Substitutions in a nanobody against yeast YDL144C

The starting design was a 121-residue nanobody with no well-defined position on its target, the uncharacterized Saccharomyces cerevisiae protein YDL144C. All structures, and every verdict on whether binding rose, fell or held, were computed rather than measured. Numbering runs sequentially along each chain and follows no antibody scheme.

Target sequence: MSRILVIGAGGVGVITALSLWLKKESDVSLVVRSDYDRVLKHGYTIESCDYGRLEGWRPHHIYSSVEDAASAADNQGYNYIVVTTKNIIDGPVNSRVSNIIRPVLEKNKELHGPQLTTHILLVQNGIDIEKEIWAEFPREQYRYTVLSGIQLIGSTKIGSGHISQVGQDHLSCGAFDPQDAAAIQAANDFVRMYSNEGQNFVEFDPRVRYSRWKKLLYNAAINTSTALVGLDVPRCLEFGVNKKSTEIEVFHPAMREIIAIAASEGIIIEEEFITMFTEITRKKVFKPSMCVDCEKGQLMELEVILGNPIRIAKRNGVATPTLSILYNLLVLVQAKLKERKGLLKFDEKTATLVDE

Starting nanobody: EVQLVESGGGLVKPGGSLRLSCAASGRPFSSYAAAWFRQAPGKEREFVSAISSGGSTTYADSVKGRFTISRDNAKNSLYLQMNSLRAEDTAVYYCAAKYSLTYHWGEYDYWGQGTLVTVSS

The predicted pose of the binder on its target:
């Protein structure tokens, strides 16, 4: 029976824990930071299009921090660490994925030495998200694999201990290193442990980079635009000049730039996905996740969604006029959010930043 | 192992056309995604166009509508039809390939030697 630690108790993390728990093949632990006391006492209320309504639900274990999960007296080591937190690489140092998972990796190594391979599953948006893990945890000192989870789900925390899931859960899970047999096996094992046939869709993904670049069409064009203006997708489309300018002058050009960047890396994404991603939320009056994060005053996944592809474009000689404008405006929105959180201070007397 | 050899470069006047070819040998070309890159003197390498093993195409904005990438799998060949050429299209053009059906990810694995295109009035 696999021991699984899910880190992050937003909409994605709670549904991930629920799906694993329902399968009854795993020992499921969840890190529940701000909601810990509420969930400990009352459990979760979950309204799920896949799994129905649950009230008072908890996984097998809950913890208020990753450090507490790692230091728990009954911790026998985790086979899987599932990271569902937002990946804010331009945020506080303690929000970096490597720092978040380090207490668990160190504890697993202390308990089992080389006998336990730790499978790190990144269920986070963006590209190049695995590179921090490889840089921070040398293979001569740590035994692990890095897996990719692409989850297409509309799941949101709508209150303390209250999760609303709309849209069916679709998870694609694969290895970031496609030549790592242990990672491939671990990804297939996770697909089996996560699958609730008829209630969700989960599959092994042999082409992790293709899948992440494809999802980036939506994230880099639509999540970013909606976050910048504070509008849902239908409003962005209807409010455009002649009800056309948003898709023709913003969404489509941004998506074409992503396709060109991916192609410059040898990943060919079919142009019909531009139309598909433009249409899938045209009639759905709700806001994409980056827009929701921004409205909640939370930092955005700006670098892994826009920064990283722009850096690749510069290296490969791909023009990104649309993405660059979106990125530079969102850098300002991110700075505003950081200022509100006390992570950035502007001295109004000198009109300069105080030491960052 | 795939070996790539470009041909068809030369001198052409603005507004003219050229067709570049890339002959592949060693393995069946049908299993590969392929691309054209170019590098002007003193500048960084630049993406031009790519075609998947299944025939889907992608173009850099600077060439879209003027350049057409195609492939002939029976002849193990990749082509770039360049129309309405401009002075800024002057560069060495490189053919590149990547095996599309395995767990190989990342940059293109195989590159040709390049063929020079000069657009000059």
């Amino acid at each position: 029976m696999s021991r699984i630690l899910v880190i992050g108790a937003g909409g994605v993390g709670v549904i991930t824990a629920l799906s694993l728990w329902l399968k009854k093949e795993s020992d499921v632990s969840l890190v529940v930071r701000s909601d810990y006391d509420r969930v400990l006492k009352h459990g979760y209320t979950i309204e799920s299009c896949d799994y129905g309504r649950l009230e008072g639900w908890r996984p097998h274990h809950i913890y208020s921090s990753v450090e507490d999960a790692a230091s728990a007296a009954d911790n026998q080591g985790y086979n899987y660490i599932v990271v569902t937190t937002k990946n804010i690489i331009d945020g506080p140092v303690n929000s970096r994925v490597s720092n978040i998972i380090r207490p668990v990796l160190e504890k697993n190594k202390e308990l089992h030495g080389p006998q336990l391979t730790t499978h790190i599953l990144l269920v986070q948006n963006g590209i190049d998200i695995e590179k921090e893990i490889w840089a921070e945890f040398p293979r001569e000192q740590y035994r692990y694999t890095v897996l990719s989870g692409i989850q297409l789900i509309g799941s949101t925390k709508i209150g303390s201990g209250h999760i609303s899931q709309v849209g069916q859960d679709h998870l694609s899970c694969g290895a970031f290193d496609p030549q790592d047999a242990a990672a491939i096996q671990a990804a297939n094992d996770f697909v089996r442990m996560y699958s609730n046939e008829g209630q969700n869709f989960v599959e092994f993904d042999p082409r992790v980079r293709y899948s992440r670049w494809k999802k980036l069409l939506y994230n880099a064009a639509i999540n970013t635009s909606t976050a910048l203006v504070g509008l849902d997708v239908p409003r962005c489309l209807e409010f455009g000049v002649n009800k056309k300018s948003t898709e023709i002058e913003v969404f489509h050009p941004a998506m074409r730039e992503i396709i060109a960047i991916a192609a410059s890396e040898g990943i060919i994404i079919e142009e019909e996905f531009i139309t598909m991603f433009t249409e899938i939320t045209r009639k759905k009056v709700f806001k994409p996740s980056m827009c929701v994060d921004c409205e909640k005053g939370q930092l955005m996944e700006l670098e892994v969604i826009l920064g990283n592809p722009i850096r690749i474009a510069k290296r490969n000689g791909v023009a990104t006029p649309t993405l660059s404008i979106l990125y530079n405006l969102l850098v300002l929105v991110q700075a505003k959010l950081k200022e509100r959180k006390g992570l950035l201070k502007f001295d109004e007397k000198t009109a300069t930043l105080v030491d960052e | 192992e795939v070996q790539l050899v470009e041909s068809g470069g030369g001198l052409v006047k603005p507004g003219g056309s050229l067709r570049l070819s890339c002959a592949a040998s060693g393995r069946p070309f049908s299993s590969y995604a392929a691309a054209w890159f170019r590098q002007a003197p003193g500048k960084e390498r630049e993406f031009v166009s790519a075609i998947s093993s299944g025939g889907s195409t992608t173009y850099a904005d600077s060439v879209k509508g003027r350049f057409t990438i195609s492939r002939d799998n029976a002849k193990n060949s990749l082509y770039l039809q360049m129309n309405s050429l401009r002075a800024e299209d002057t560069a060495v053009y490189y053919c590149a390939a990547k095996y599309s059906l395995t767990y190989h990810w990342g940059e293109y694995d195989y590159w040709g030697q390049g063929t020079l295109v000069t657009v000059s009035s």

The first variant combined S56R and T58V in CDR2 with E107Q in CDR3. It ranked higher than the start and became the current lead. The nanobody now had a defined pose, with its Arg56 lying against target Glu270 and forming a salt bridge to Glu272. Val58, with a methyl in place of threonine's hydroxyl, met the target's hydrophobic patch of Ile259, Ala260, Ala263 and Ile268. Binder Gln107 hydrogen-bonded to target Asn316. Any of the three substitutions could have contributed.

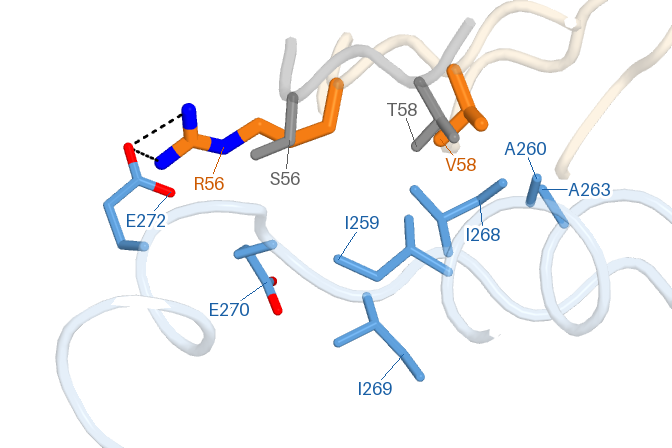
T58V and S56R near target Ile259, Ile268, Glu270 and Glu272, with old side chains gray, new ones orange and target residues blue. The close-ups each come from a single predicted structure, whose polar contacts are dashed; only those that persist from model to model count as bonds in the text.

R56S with V58Y weakened predicted binding. The pose became uncertain again. Serine could not replace arginine's salt bridge to target Glu272, and tyrosine may have been too large for valine's place on the patch.

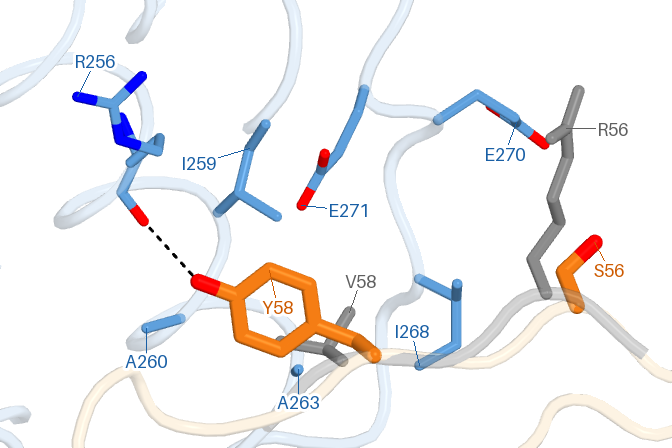
V58Y and R56S with target Ile259, Ala263, Ile268 and Glu270.

R27F, in CDR1, ranked below the current lead. The nanobody could no longer be placed reliably, although its Arg27 had made no consistent contact with the target. The contacts did not explain this loss.

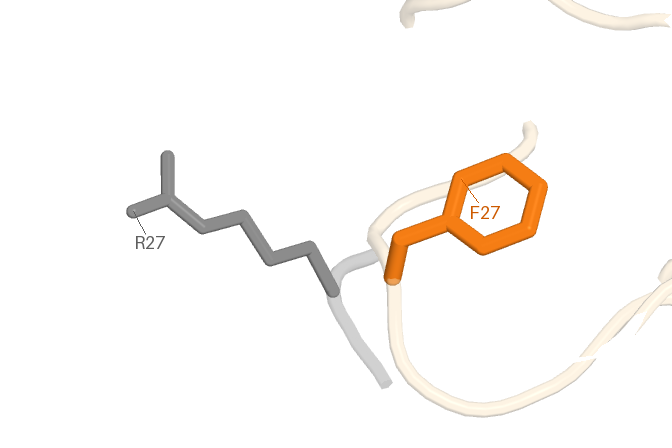
R27F, with no target residue near enough to draw.

Three CDR3 substitutions, L101K, H104K and Y108W, together gave weaker predicted binding. No clear pose remained. Binder Leu101 had only grazed target Pro178 and binder His104 had lacked a regular partner, whereas Tyr108 had hydrogen-bonded to the backbone of target Ala263 and Gly266. Disturbing those bonds or adding positive charge could have been responsible.

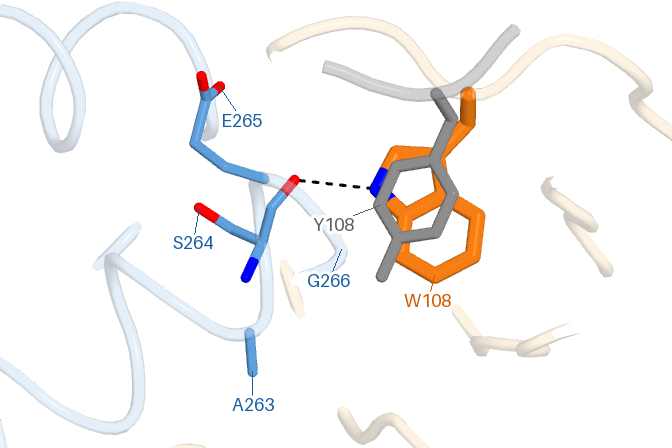
Y108W beside target Ala263, Ser264, Glu265 and Gly266.

With L101Q and Y103D, predicted binding became far stronger, and both were carried forward. Binder Tyr103 had hydrogen-bonded to target Glu130 and rested against Phe176, Asp177, Pro178 and Arg209. Asp103 instead lay against target Arg207 and Arg209 and bonded to the backbone of Val208, Arg209 and Tyr210. A carboxylate suits backbone amides flanked by arginines, which may explain the gain. Binder Gln101 had no lasting contact, but its share could not be separated.

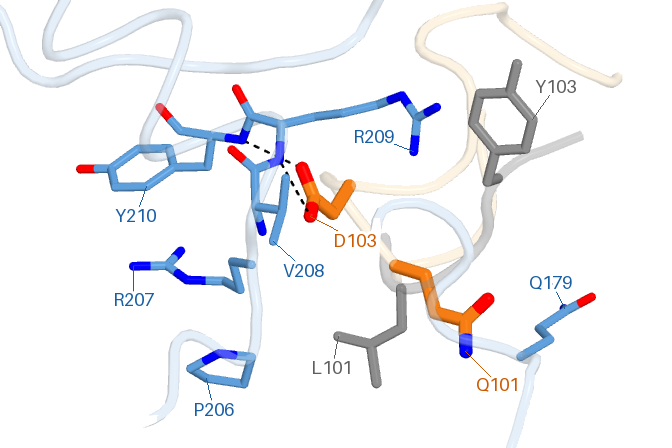
Y103D and L101Q near target Gln179 and Arg207 to Tyr210, with the old binder laid onto the new pose.

The reversion D103Y ranked lower. Tyrosine touched target Pro178 and Arg207 but lacked aspartate's backbone hydrogen bonds, and new contacts from binder Gln101 and Trp105 evidently did not compensate. This isolated aspartate as the preferred residue in this background.

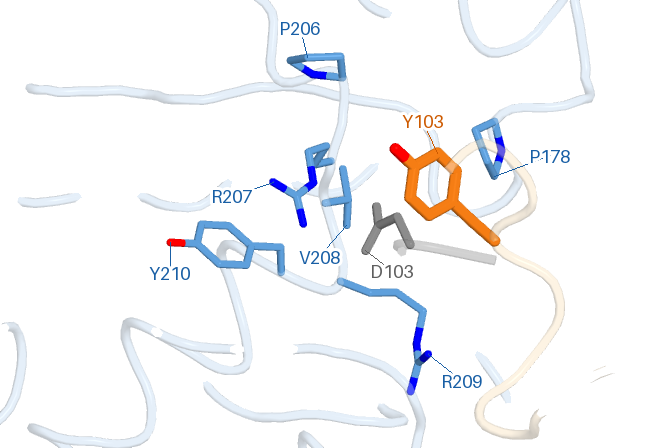
D103Y with target Pro178, Arg207, Val208, Arg209 and Tyr210.

A variant carrying R27F, Q101K and Y108W had weaker predicted binding than the current lead. Binder Phe27 found no stable partner, and Lys101 only brushed target Arg207. At binder position 108, the hydrogen bond moved from the backbone of target Ala263 to that of Ser264, while binder Lys98 lost contact with target Gly266. No single substitution could be blamed.

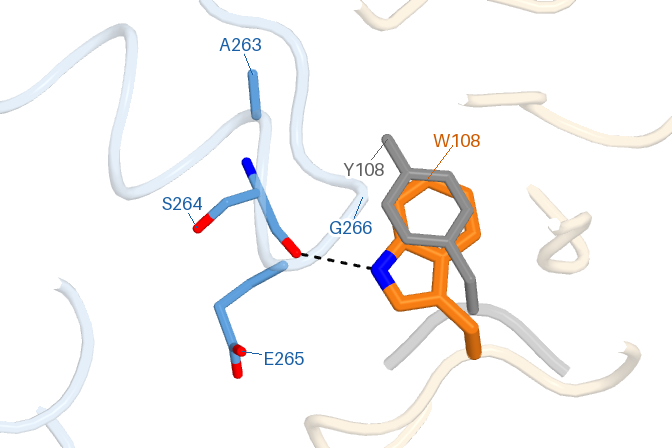
Y108W against the target stretch from Ala263 to Gly266.

K98Q with Q107H ranked far lower. Binder Lys98 had rested on target Gly266, and binder Gln107 had just reached target Glu265. Both replacements hydrogen-bonded to the backbone of that glutamate, so the contacts offered little explanation for the drop. Losing a positive charge near an acidic stretch of the target was one possible cause.

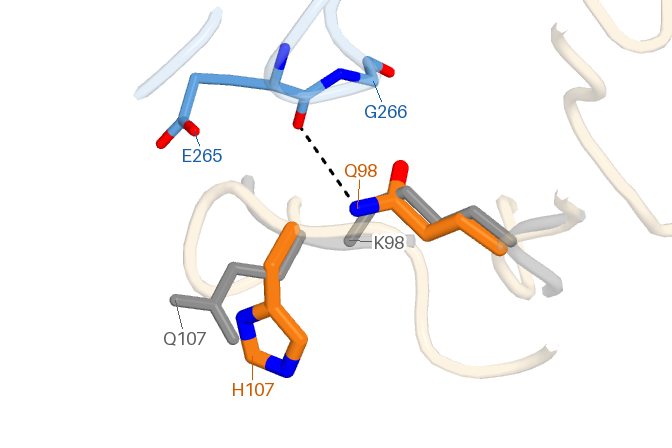
K98Q and Q107H beside target Glu265 and Gly266.

On its own, Y108W made predicted binding weaker. The indole bonded to the backbone of target Ala263 and Ser264. Elsewhere, binder Asp103 lost its bonds to the backbone of target Val208 and Arg209, though it gained a salt bridge to Arg207. The larger ring may have shifted CDR3 at the aspartate's expense.

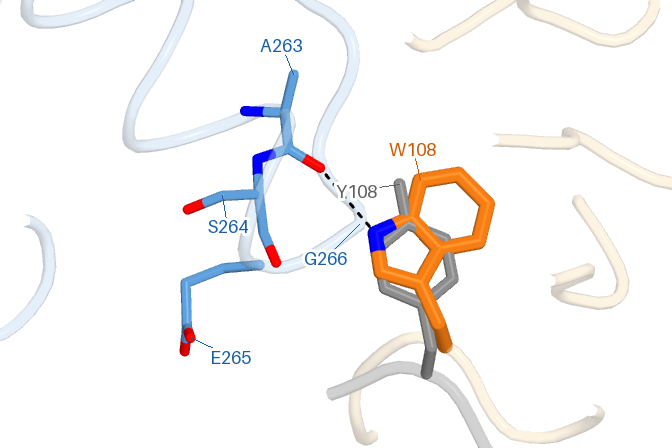
Y108W with target Ala263, Ser264 and Gly266.

A33V, in CDR1, ranked higher and joined the current lead. Alanine had made no persistent contact, whereas valine reached target Gly266 and Ile268. Its two extra methyl groups probably extended the hydrophobic contact around that isoleucine, outweighing a lost hydrogen bond between binder Asp103 and target Val208.

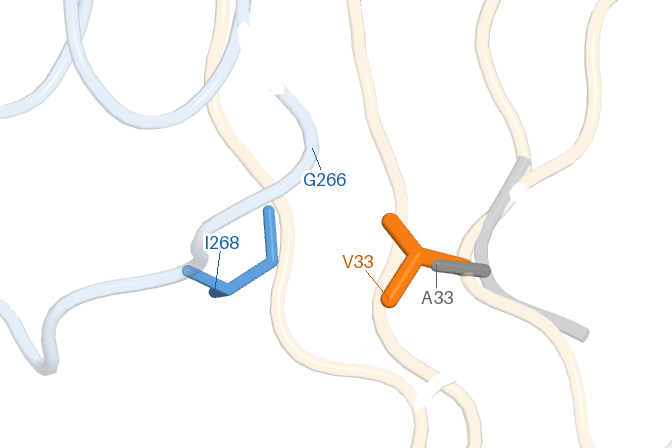
A33V next to target Gly266 and Ile268.

Pairing the framework substitution A60V with K98R weakened predicted binding. Binder position 60 had no regular target contact before or after. Arg98 bonded to the backbone of target Gly266 where lysine had bonded to Glu265, and binder Val58 lost touch with target Ala260. The charge was conserved, so side-chain shape at either position may have mattered.

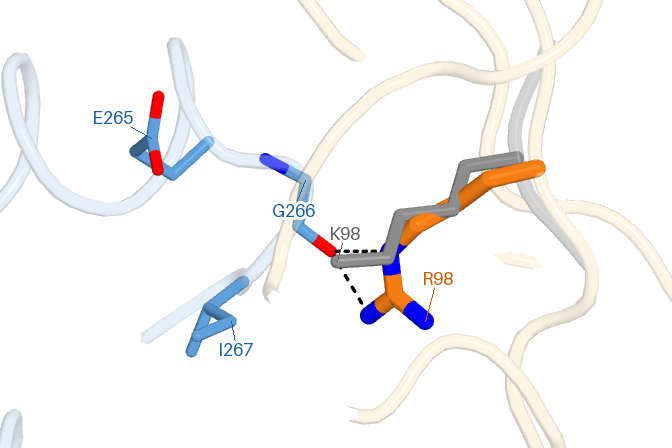
K98R with target Glu265, Gly266 and Ile267.

D103Y and Y108W together ranked slightly higher, and both were kept. Binder Tyr103 regained its hydrogen bond to target Glu130 and its seat on Phe176, Asp177, Pro178 and Arg209. Binder Trp108 lay along target Ser264 to Gly266, bonding to the Ser264 backbone. Each substitution had ranked lower alone, before Val33 entered the nanobody, so their value apparently depended on each other or on that valine.

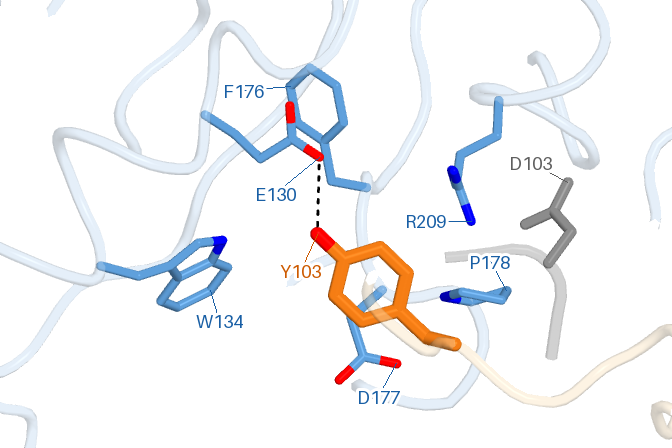
D103Y among target Glu130, Phe176, Pro178 and Arg209, with the old binder laid onto the new pose.

Predicted binding was weaker with K98R and H104K. Binder Arg98 kept lysine's bond to the backbone of target Glu265 and its closeness to the like-charged target Arg209. Binder Lys104 only skimmed that arginine, losing the bond that histidine's backbone had made to it. Binder Tyr103 also lost its bond to target Glu130, suggesting a less favorable loop position.

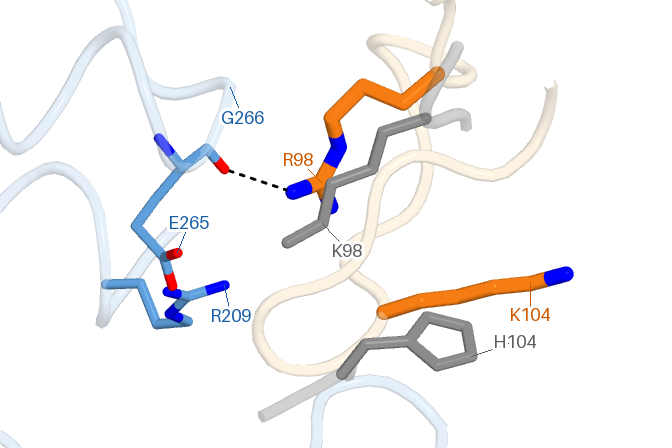
K98R and H104K near target Arg209, Glu265 and Gly266.

G106W ranked far below the current lead. The glycine backbone had hydrogen-bonded to target Glu265, whereas tryptophan leaned on target Lys131 and Trp134. Binder Tyr103 lost its contacts with target Glu130, Phe176 and Pro178, so the bulky indole probably made room for itself by displacing the loop.

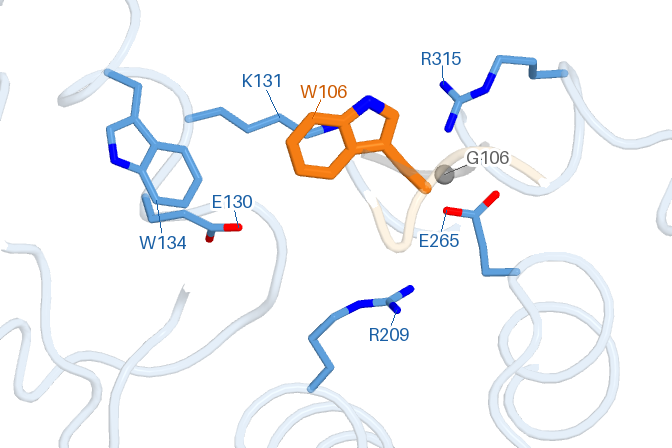
G106W with target Glu130, Lys131, Trp134 and Glu265.

Q101K with G106H left predicted binding about the same, and the current lead stayed. Binder Lys101, like glutamine, made only glancing contact with target Pro178 and Gln179. Binder His106 hydrogen-bonded to target Asp128, Glu265 and Arg315 and touched Ile312. The cost of stripping water from these polar groups may have offset the new bonds.

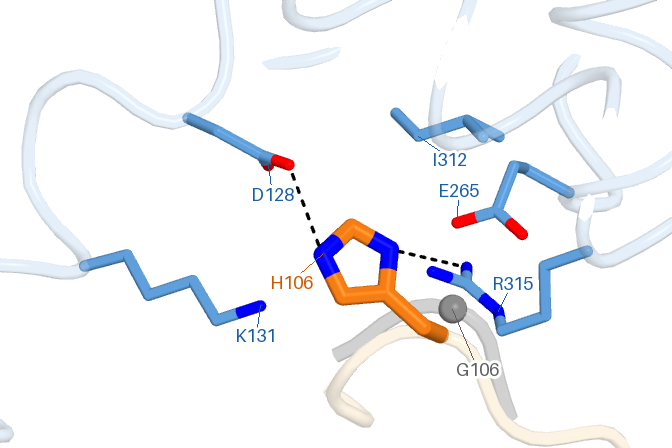
G106H among target Asp128, Glu265, Ile312 and Arg315.

The combination of P28T, Y99N and Q101K ranked slightly higher and was adopted. Binder positions 28 and 99 had no consistent target contact in either form, and position 101 stayed at the fringe of target Pro178 and Gln179. The contacts left this small gain unexplained.

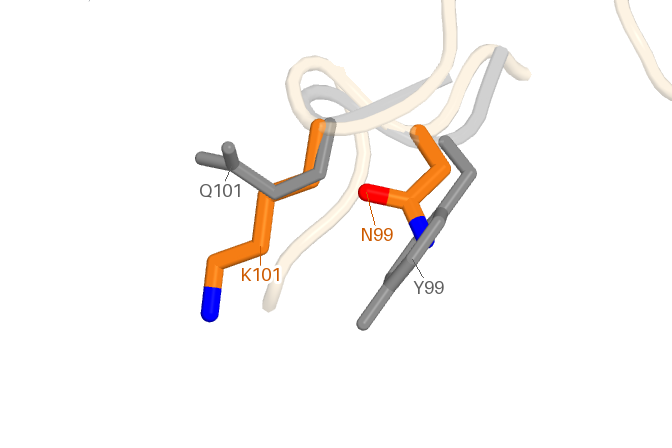
Q101K and Y99N, with no target residue close enough to show.

S100P, H104R and G106H gave stronger predicted binding, and this variant became the current lead. Where glycine had scarcely reached target Glu265, binder His106 again bonded to target Asp128, Glu265 and Arg315. Binder Arg104 lightly touched target Arg209, and binder Arg56 added a salt bridge to target Glu270. Pro100 had no steady partner but may have stiffened the nanobody's CDR3. The same histidine contacts had earlier come without a gain, so they could not be given sole credit.

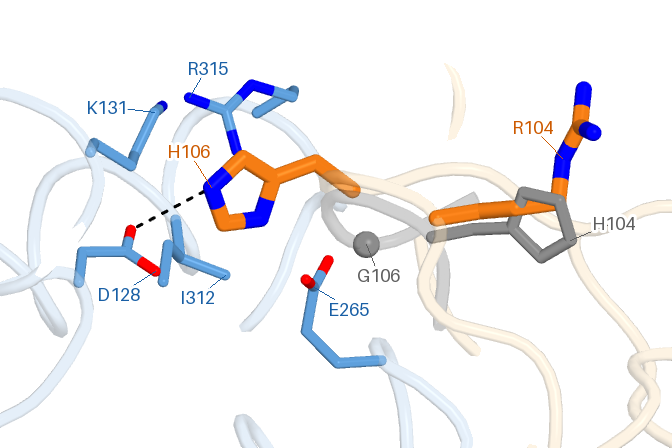
G106H and H104R with target Asp128, Lys131, Glu265, Ile312 and Arg315.

That variant was the best overall, ranking far above the start with a confidently predicted interface. It carried P28T, A33V, S56R, T58V, Y99N, S100P, L101K, H104R, G106H, E107Q and Y108W.

Final nanobody: EVQLVESGGGLVKPGGSLRLSCAASGRTFSSYVAAWFRQAPGKEREFVSAISSGGRTVYADSVKGRFTISRDNAKNSLYLQMNSLRAEDTAVYYCAAKNPKTYRWHQWDYWGQGTLVTVSS

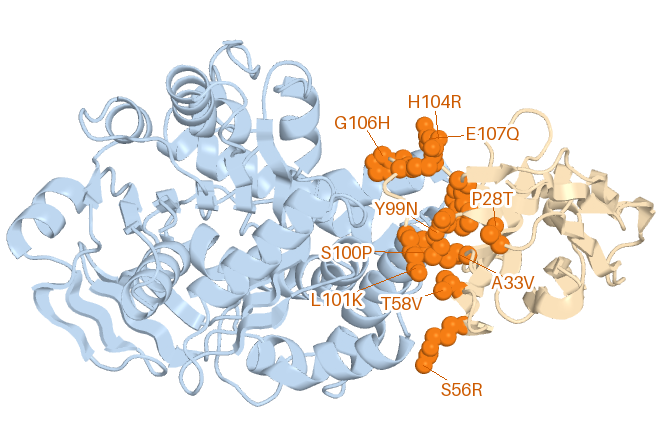
The final complex, with the target pale blue, the nanobody pale orange and side chains that differ from the start as orange spheres.

The predictions favored a binder that covered the target from Ile259 to Glu272. That meant small branched hydrophobic residues at binder positions 33 and 58 around target Ile268, and arginine at binder position 56 facing target Glu270 and Glu272. The unchanged framework also took part, with its Phe47 on target Ala263, Ser264 and Val318 and its Lys64 paired with target Glu271.

In CDR3, the favored arrangement placed Lys98 at the backbone of target Glu265, the aromatic Tyr103 and Trp105 around target Glu130 and Trp134, and a hydrogen-bonding histidine at 106 among target Asp128, Glu265 and Arg315. Binder positions 103 and 108 were best considered together, as aspartate with tyrosine or, with Val33 present, tyrosine with tryptophan. The predictions argued against tryptophan at binder position 106 and phenylalanine at 27. On the less direct evidence of combined substitutions, they also disfavored replacing the binder's Lys98, putting lysine at 104, and giving up Arg56 while enlarging Val58.